Nanobody swaps against a four helix bundle protein

The target is a four helix bundle protein from Bacteroidota, possibly one domain of a longer chain.

Target sequence: MIKSFSDLDVYQLSYQLSMSIFHLTRGFPSSEKYSLTSQIIRSTRSISANIAEGFGRRRYHAEFKKFLIYSAGSLEESKVWLNFAKDCHYITMEQFNIYNAKADEIGAKLHRLYVNWKS

Starting nanobody: QVQLQESGGGLVQAGGSLRLSCAASGRTLYIYQMGWFRQAPGKEREFVATIESIAGTTYYTDSVKGRFTISRDNAKNTVYLQMNSLKPDDTAVYYCAASKTYLGPDSGPDDVDYWGQGTQVTVSS

Modelled complex:
């Protein structure tokens, strides 16, 4: 039974992604502190925040789905920042592939929640 | 519901080794960050080690760095703690821990959502 947003698999996965990104960015140069680092941290955290906000509004079917769309948007933004991190050589190709695959998995679960949710 | 069961504890002489296992239920290793805490007699549970759920990065408390290794086997839904060069100060009940959010070197017991029952490790001098 789903009683809280924290019971949702996609929330838990997005939260873990955000914490992993937080740790990953500790290896980024300090020159990025207020740019790429700040942007990827913000966008990944927004994935989780939008899921939680949408869940809080779930009595209204359309409201929940709207925030899942916002969450998917933040996920796509995060993939852009990961590409920059890769191309700037702040992360290895292996690291990029791991995070990109996880982002795709979260995206698939967001979509599944969106299409299958029945209030 | 998360269920965690530790095994592998016992009595060992200083300098010896032990390998602890934590068998987890369901999709626990996929969703939760896993780690190990320990509690020596008369002390509070303290963080020992964790393995990050996505990239597999490991973190250790300073006193065990270079001696303990945390690992996981997702197919067996099991987390391991390999303990080498054991010292009498490592004597404690070792607990498997799972968190819905985050475990790291600064984590305390309040950051853990699910505990195992514990397994005793005793290191004799």
């Amino acid at each position: 039974m789903i009683k809280s947003f924290s019971d949702l698999d996609v929330y838990q996965l997005s939260y873990q992604l955000s914490m992993s990104i937080f740790h990953l960015t500790r290896g980024f140069p300090s020159s990025e502190k207020y740019s790429l680092t700040s942007q990827i941290i913000r966008s990944t955290r927004s994935i989780s925040a939008n899921i939680a906000e949408g869940f809080g509004r779930r009595r209204y079917h359309a409201e929940f789905k709207k925030f899942l769309i916002y969450s998917a948007g933040s996920l796509e933004e995060s993939k852009v920042w990961l590409n920059f991190a890769k191309d700037c050589h702040y992360i290895t190709m292996e690291q990029f592939n791991i995070y990109n695959a996880k982002a795709d998995e979260i995206g698939a679960k967001l979509h599944r929640l969106y299409v299958n949710w029945k209030s | 519901q998360v269920q965690l069961q530790e095994s592998g504890g016992g009595l060992v002489q200083a300098g010896g080794s032990l390998r602890l296992s934590c068998a987890a239920s369901g999709r626990t290793l996929y969703i939760y960050q896993m780690g190990w805490f320990r509690q020596a007699p008369g002390k509070e549970r303290e963080f020992v080690a964790t393995i990050e759920s996505i990239a597999g990065t490991t973190y250790y408390t300073d006193s065990v760095k270079g001696r303990f290794t945390i690992s996981r086997d997702n197919a067996k839904n099991t987390v391991y703690l390999q303990m080498n060069s054991l010292k009498p100060d490592d004597t404690a009940v070792y607990y498997c821990a799972a968190s819905k959010t985050y475990l790291g070197p600064d984590s305390g017991p309040d950051d853990v959502d699910y505990w195992g029952q514990g397994t005793q490790v005793t290191v004799s001098s």

Every structure and every binding effect described here is inferred by computation, not observed in an experiment. Residues are numbered sequentially along each chain as shown.

Q: The first step takes the starting nanobody as the current lead and changes Ser99 to Asp, in CDR3, the third of the three binding loops. Would the Ser99 to Asp variant bind the target better or worse than the current lead?

A: Worse than the current lead, by prediction, so Ser99 stays. The swap replaces a small, neutral side chain with a negatively charged one. Neither version gives a placement on the target that the model trusts, so there are no contacts to compare and the drop has no structural explanation.

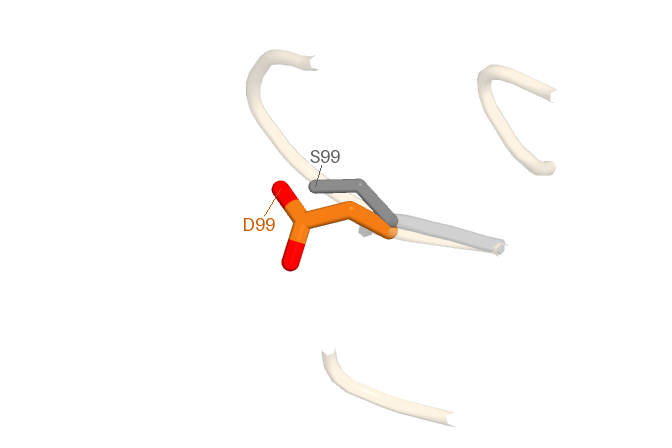
Ser99 to Asp, with the old side chain in gray and the new one in orange, the old binder laid onto the new pose; target residues would be blue, but none is close enough to be drawn. Dashes in these pictures mark polar contacts in a single prediction; the text follows the consensus of the predictions, so the two can differ.

Q: I'm planning to introduce Tyr32 to Leu, in CDR1, the first binding loop. What happens to binding?

A: Binding is predicted to increase, and Leu32 is carried forward into the current lead. With Tyr32 the complex has no trustworthy placement, so the old side chain's role can't be read. With Leu32 contacts can be described, yet Leu32 itself holds no lasting contact with the target. The swap trades a large aromatic ring with a hydroxyl for a smaller, purely greasy side chain, but the contacts don't show why that helps.

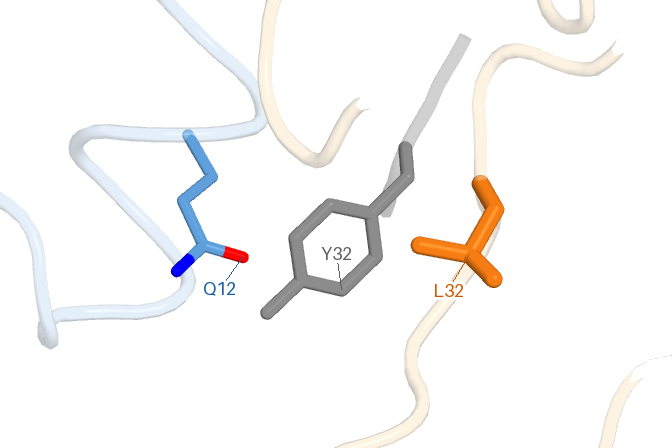
Tyr32 to Leu, shown with target residue Gln12.

Q: Does Ser53 to Ala, in CDR2, the second binding loop, improve binding, or is it a liability?

A: Neither; it's predicted to be about neutral, and the current lead keeps Ser53. Ser53 only grazes the target's Gln16. Ala53 makes a similarly light touch on Gln16 and adds another on the target's Lys102. Losing the small hydroxyl seems to cost little here, presumably because the residue has so little contact to lose.

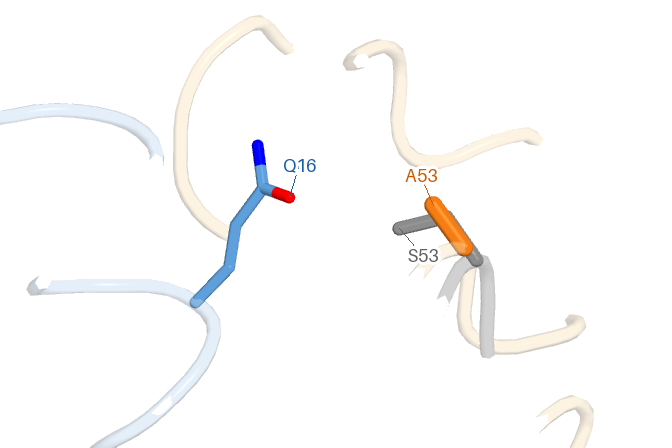
Ser53 to Ala, shown with target residue Gln16.

Q: Next door in CDR2 is Ile54. Would the Ile54 to Pro variant bind the target better or worse than the current lead?

A: Much worse than the current lead, according to the prediction, so Ile54 stays. In the lead, Ile54 rests against four target residues: Gln16, Leu17, Tyr99 and Lys102. That is a broad patch for one side chain, and its greasy surface suits Leu17 and the ring of Tyr99. With Pro54 the model no longer finds a placement it can stand behind. A likely reason is that proline, smaller and more rigid, can't replace the contact surface that isoleucine offers.

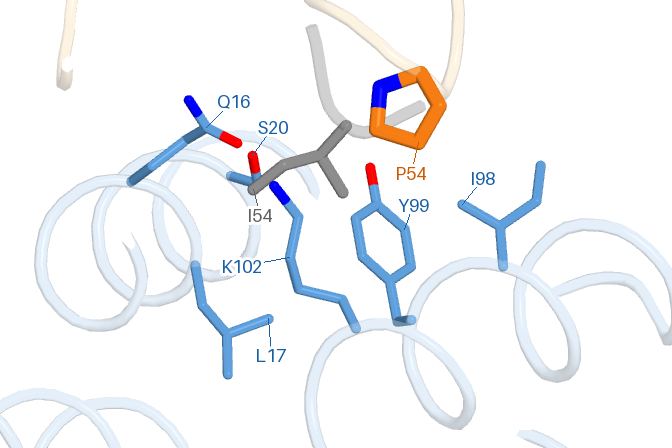
Ile54 to Pro, shown with target residues Gln16, Leu17, Ser20, Ile98, Tyr99 and Lys102.

Q: I'm planning to introduce Tyr59 to Thr, toward the end of CDR2. What happens to binding?

A: Binding is predicted to decrease, and the lead keeps Tyr59. The tyrosine makes only a light touch on the target's His23, while the Thr59 variant has no reliable placement at all. The swap removes an aromatic ring that could sit beside the ring of His23, which may be part of the loss, though so slight a contact is thin evidence.

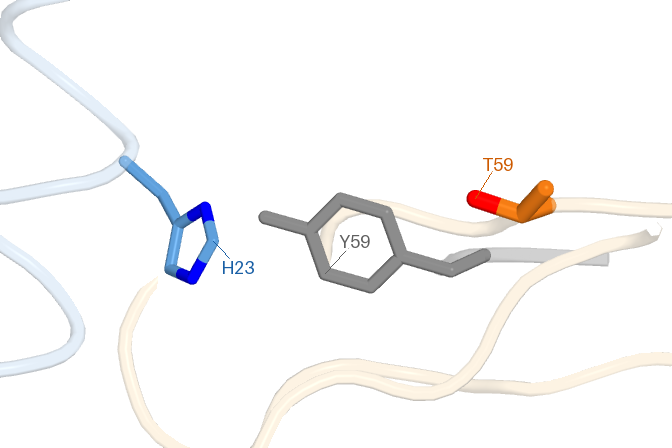
Tyr59 to Thr, shown with target residue His23.

Q: Does Thr101 to Ile, in CDR3, improve binding, or is it a liability?

A: Neither; binding is predicted to stay about where it was, and Thr101 remains in the lead. Thr101 sits against the target's Tyr15. Ile101 keeps that contact, reaches Tyr11 and Gln12 as well, and its backbone hydrogen-bonds to Gln16. On paper that is a richer set of contacts, yet it brings no predicted gain. The lesson is a general one: more contacts in a model don't guarantee a better design.

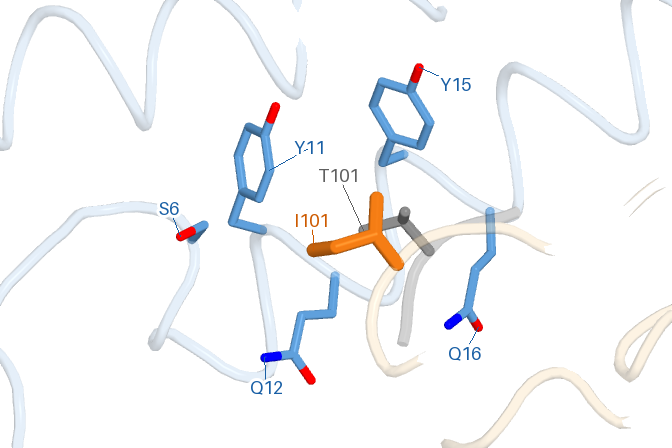
Thr101 to Ile, shown with target residues Ser6, Tyr11, Gln12, Tyr15 and Gln16.

Q: Back in CDR1, the residue before Leu32 is Ile31. Would the Ile31 to Asp variant bind the target better or worse than the current lead?

A: Better than the current lead, the prediction says, so Asp31 joins Leu32 in the new lead. Ile31 touches the target only through its backbone, which hydrogen-bonds to Gln16. Asp31 keeps that bond, leans on the target's Leu13 and forms a salt bridge with Lys102. Elsewhere, the binder's Thr101 now also meets Gln12. The gain plausibly comes from putting a negative charge near the positive Lys102. The fit isn't perfect, since the target's Glu105, also negative, lies close by.

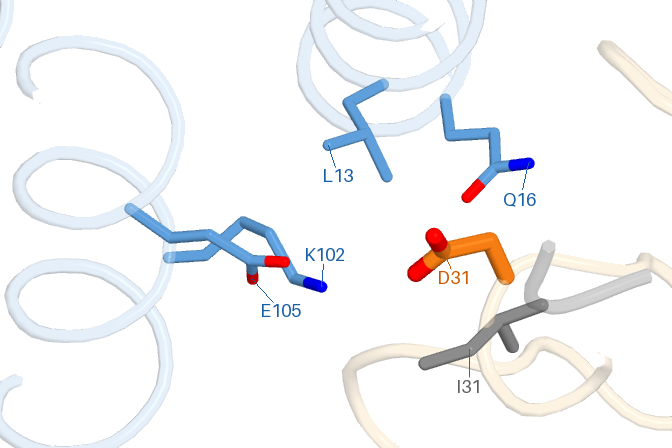
Ile31 to Asp, shown with target residues Leu13, Gln16, Lys102 and Glu105.

Q: The next step returns to CDR3 with the new lead. I'm planning to introduce Thr101 to Val. What happens to binding?

A: Binding is predicted to decrease, so Thr101 stays. The two side chains are close in size and shape, and the main difference is that valine has a methyl group where threonine has a hydroxyl. Both rest against the same target residues, Gln12 and Tyr15. The contacts therefore offer no explanation for the drop.

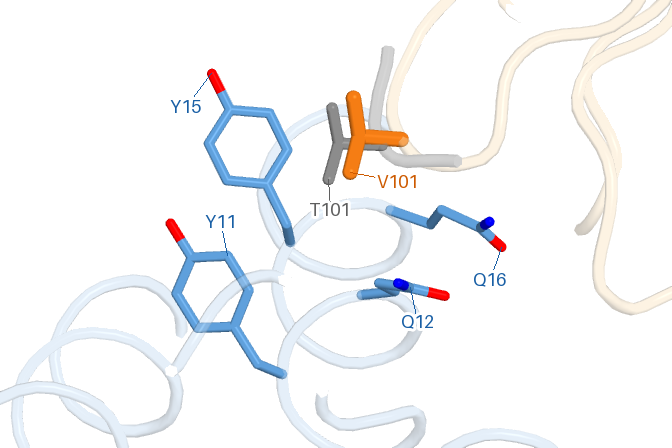
Thr101 to Val, shown with target residues Tyr11, Gln12, Tyr15 and Gln16.

Q: Does Leu32 to Ile, in CDR1, improve binding, or is it a liability?

A: It's a predicted liability, and Leu32 is kept. Leucine and isoleucine are equally greasy and contain the same atoms, differing only in where the side chain branches. Leu32 just grazes the target's Gln16 in the current lead, and Ile32 has no lasting contact. Losing so faint a touch hardly accounts for the result, so the cause remains open.

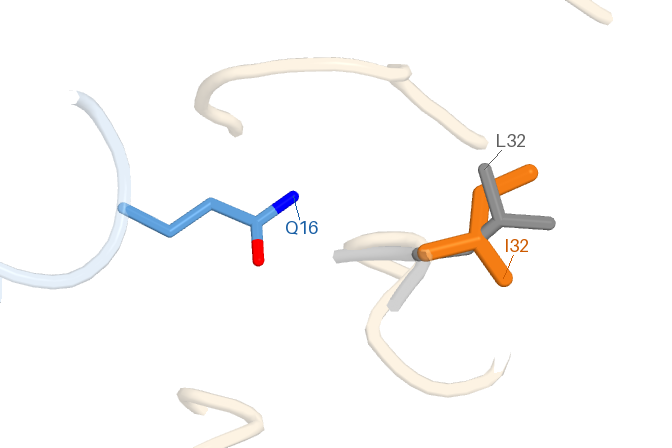
Leu32 to Ile, shown with target residue Gln16.

Q: Would the Gln33 to Glu variant, also in CDR1, bind the target better or worse than the current lead?

A: Neither; the prediction is about the same, and the lead keeps Gln33. Gln33 lies against the target's Gln16 and hydrogen-bonds to it. Glu33 is nearly the same size but negatively charged; it still lies against Gln16, while the hydrogen bond disappears. Since the outcome hardly moves, that bond probably contributes little here.

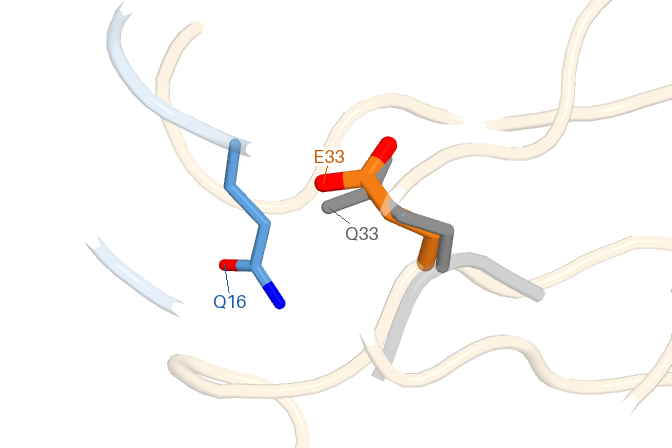
Gln33 to Glu, shown with target residue Gln16.

Q: I'm planning to introduce Thr101 to Asp, in CDR3. What happens to binding?

A: Binding is predicted to fall sharply, so Thr101 stays once more. Thr101 rests against the target's Gln12 and Tyr15, and with Asp101 the model has no dependable placement. One likely factor is the full negative charge, which finds no positive partner in either of those neighbors.

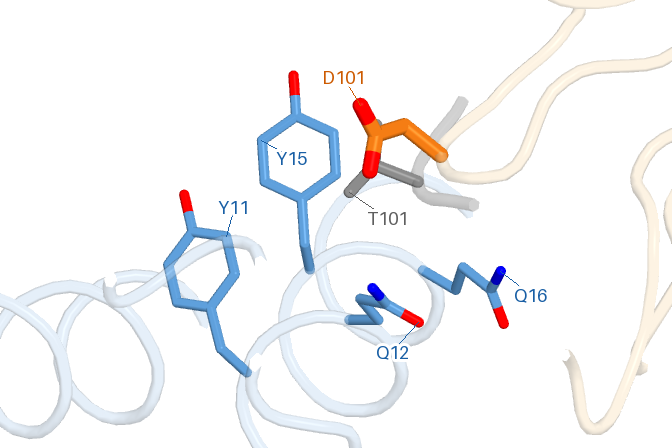
Thr101 to Asp, shown with target residues Tyr11, Gln12, Tyr15 and Gln16.

Q: Does Lys100 to Ser, also in CDR3, improve binding, or is it a liability?

A: It's a predicted liability, and Lys100 is retained. Lysine is long and positively charged, serine short and neutral. Even so, the contacts read the same before and after: each residue rests against the target's Gln12, and each uses its backbone to hydrogen-bond to Gln16. The loss of charge or length may matter in some way these contacts don't capture.

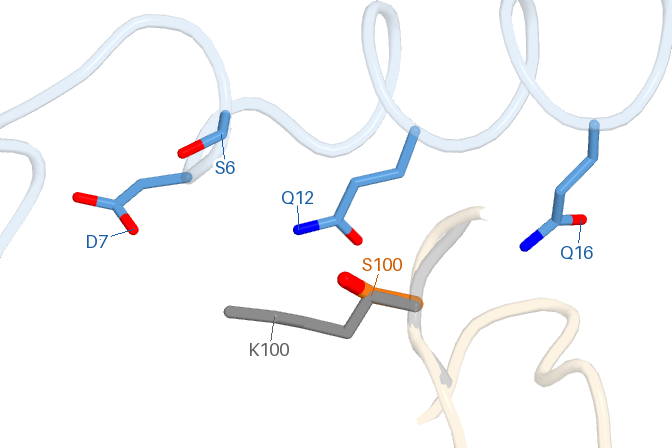
Lys100 to Ser, shown with target residues Ser6, Asp7, Gln12 and Gln16.

Q: Would the Glu52 to Thr variant, in CDR2, bind the target better or worse than the current lead?

A: Far worse than the current lead, by prediction, so Glu52 stays. Glu52 hydrogen-bonds to the target's Ser20, a good match between a charged side chain and a small polar one. Thr52 leaves the complex without a convincing placement. Threonine can form hydrogen bonds too, but it is shorter and uncharged, so it probably can't stand in for glutamate here.

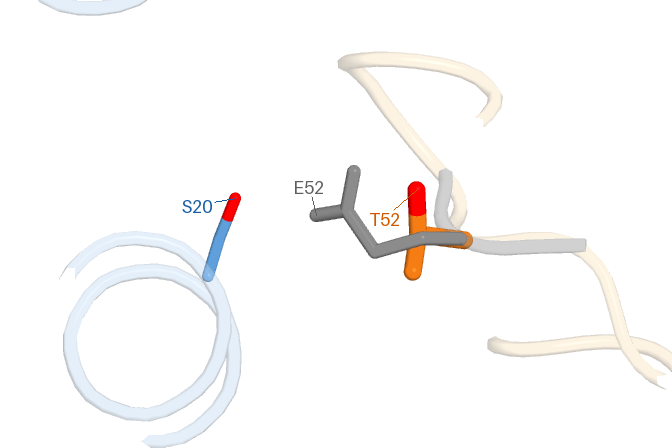
Glu52 to Thr, the variant laid onto the earlier design's pose, shown with target residue Ser20.

Q: Thr101 to Ile has been tried once already, before Asp31 was in place. I'm planning to introduce it again, on the current lead. What happens to binding?

A: This time binding is predicted to drop steeply, and Thr101 stays. Ile101 rests against Gln12 and Tyr15 just as Thr101 does, so its own contacts look intact. The losses are in its neighbors: the binder's Ile54 no longer meets Gln16, and its Lys100 no longer meets Gln12. Those lost contacts may account for part of the fall. The earlier lead differs from this one only at residue 31, so the effect of this swap depends on what sits there.

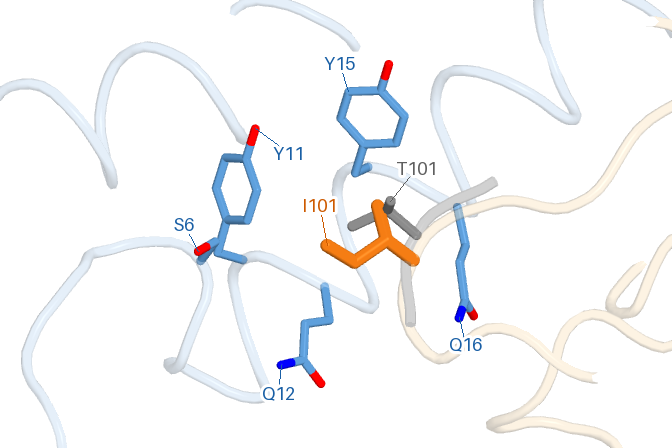
Thr101 to Ile on the lead with Asp31, shown with target residues Ser6, Tyr11, Gln12, Tyr15 and Gln16.

Q: Does Thr101 to Phe improve binding, or is it a liability?

A: Neither; it's predicted to be roughly neutral, and the lead keeps Thr101. The large aromatic Phe101 keeps Gln12 and Tyr15 and also reaches the target's Ser6 and Tyr11. Meanwhile the binder's neighboring Tyr102 loses its contact with Tyr15. The gains and the loss may roughly cancel.

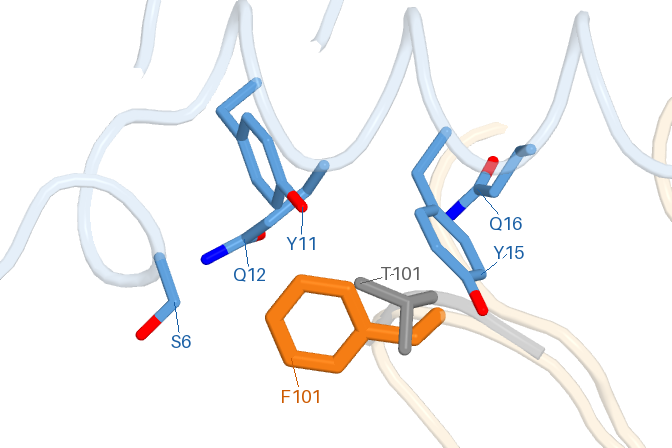
Thr101 to Phe, shown with target residues Ser6, Tyr11, Gln12, Tyr15 and Gln16.

Q: Tyr102 is the next residue along CDR3. Would the Tyr102 to Arg variant bind the target better or worse than the current lead?

A: Far worse than the current lead, the prediction says, and Tyr102 stays. Tyr102 lies against the target's Tyr15, Met19 and His23, and also hydrogen-bonds to His23. It thus offers an aromatic face and a polar group at once. Arginine is long and polar but has no aromatic ring, and its variant has no placement worth trusting. The lost ring is a plausible reason.

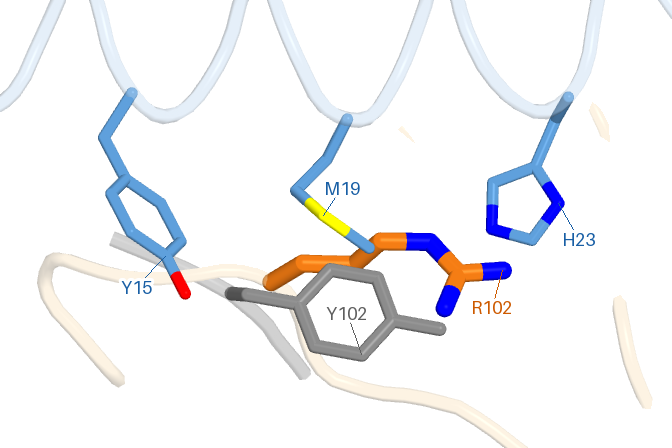
Tyr102 to Arg, the variant laid onto the earlier design's pose, shown with target residues Tyr15, Met19 and His23.

Q: I'm planning to introduce Tyr102 to Val instead. What happens to binding?

A: Binding is again predicted to fall a long way, so Tyr102 stays. Valine is greasy, but it is much smaller than tyrosine and has neither a ring nor a group that can hydrogen-bond to His23. As with arginine, the model can't place the complex reliably. Greasiness alone doesn't appear to be enough at this position.

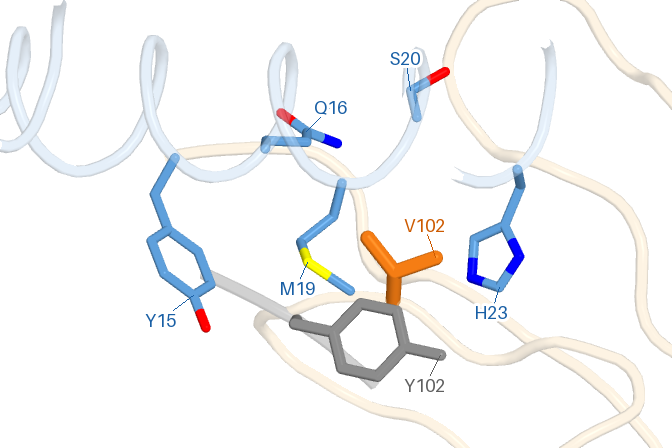
Tyr102 to Val, shown with target residues Tyr15, Gln16, Met19, Ser20 and His23.

Q: Does Tyr59 to Trp, in CDR2, improve binding, or is it a liability?

A: It's predicted to improve binding, and Trp59 is carried forward. Tyr59 only brushes the target's His23, whereas Trp59 rests firmly against it. Tryptophan's larger aromatic surface probably suits the histidine ring better.

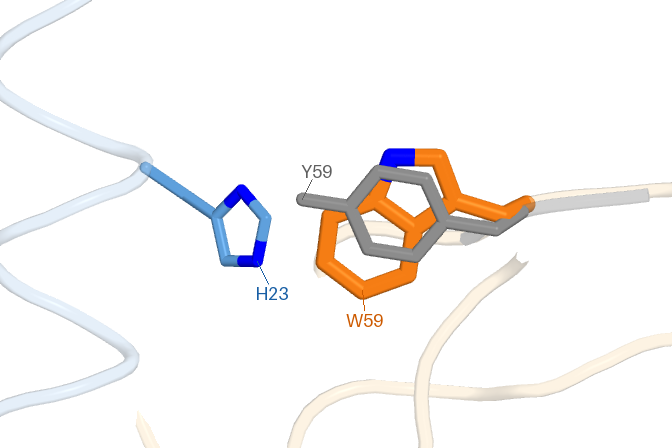
Tyr59 to Trp, shown with target residue His23.

That is the last step, so the overall best is the design carrying Leu32, Asp31 and Trp59 together. It is predicted to bind far better than the starting nanobody, though the model is only moderately confident in its interface.

Final nanobody: QVQLQESGGGLVQAGGSLRLSCAASGRTLYDLQMGWFRQAPGKEREFVATIESIAGTTWYTDSVKGRFTISRDNAKNTVYLQMNSLKPDDTAVYYCAASKTYLGPDSGPDDVDYWGQGTQVTVSS

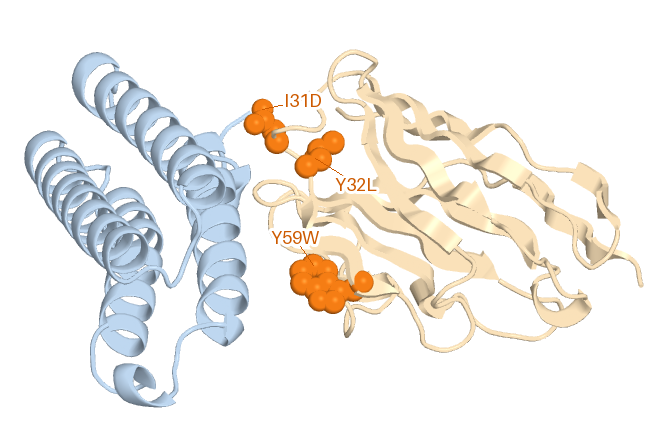
The whole final complex, with the target in pale blue, the binder in pale orange and the side chains that differ from the start as orange spheres.

What does this target want from a binder? The modelled site is a helical surface that mixes greasy, aromatic and polar residues, and the predictions favor a different kind of side chain for each part of it.

At position 54, they favor a greasy side chain such as isoleucine, which meets Gln16, Leu17, Ser20, Tyr99 and Lys102 in the final model; proline is the one to avoid. At 102, they favor tyrosine, whose ring and hydrogen bond serve Tyr15, Met19 and His23; neither arginine nor valine replaces it. At 59, a large aromatic does best against His23, with tryptophan ahead of tyrosine and threonine behind both. At 52, glutamate is favored for its hydrogen bond to Ser20, and threonine is a poor substitute.

Position 31 favors aspartate over isoleucine. Its salt bridge with Lys102 is not among the final model's contacts, however, so that explanation stays tentative, and Glu105 is a reason for caution with negative charge there. Position 100 favors lysine over serine, for reasons the contacts don't show. At 101, threonine is the safe choice: phenylalanine matches it, valine is worse, aspartate is much worse, and isoleucine goes from neutral to harmful once Asp31 is present.

Some positions are more forgiving or harder to read. Serine and alanine come out alike at 53, as do glutamine and glutamate at 33, though each pair was compared before the final design was reached. Leucine is favored at 32 over both tyrosine and isoleucine, without a clear contact to explain it. Aspartate at 99 is best avoided, judging from the starting design alone.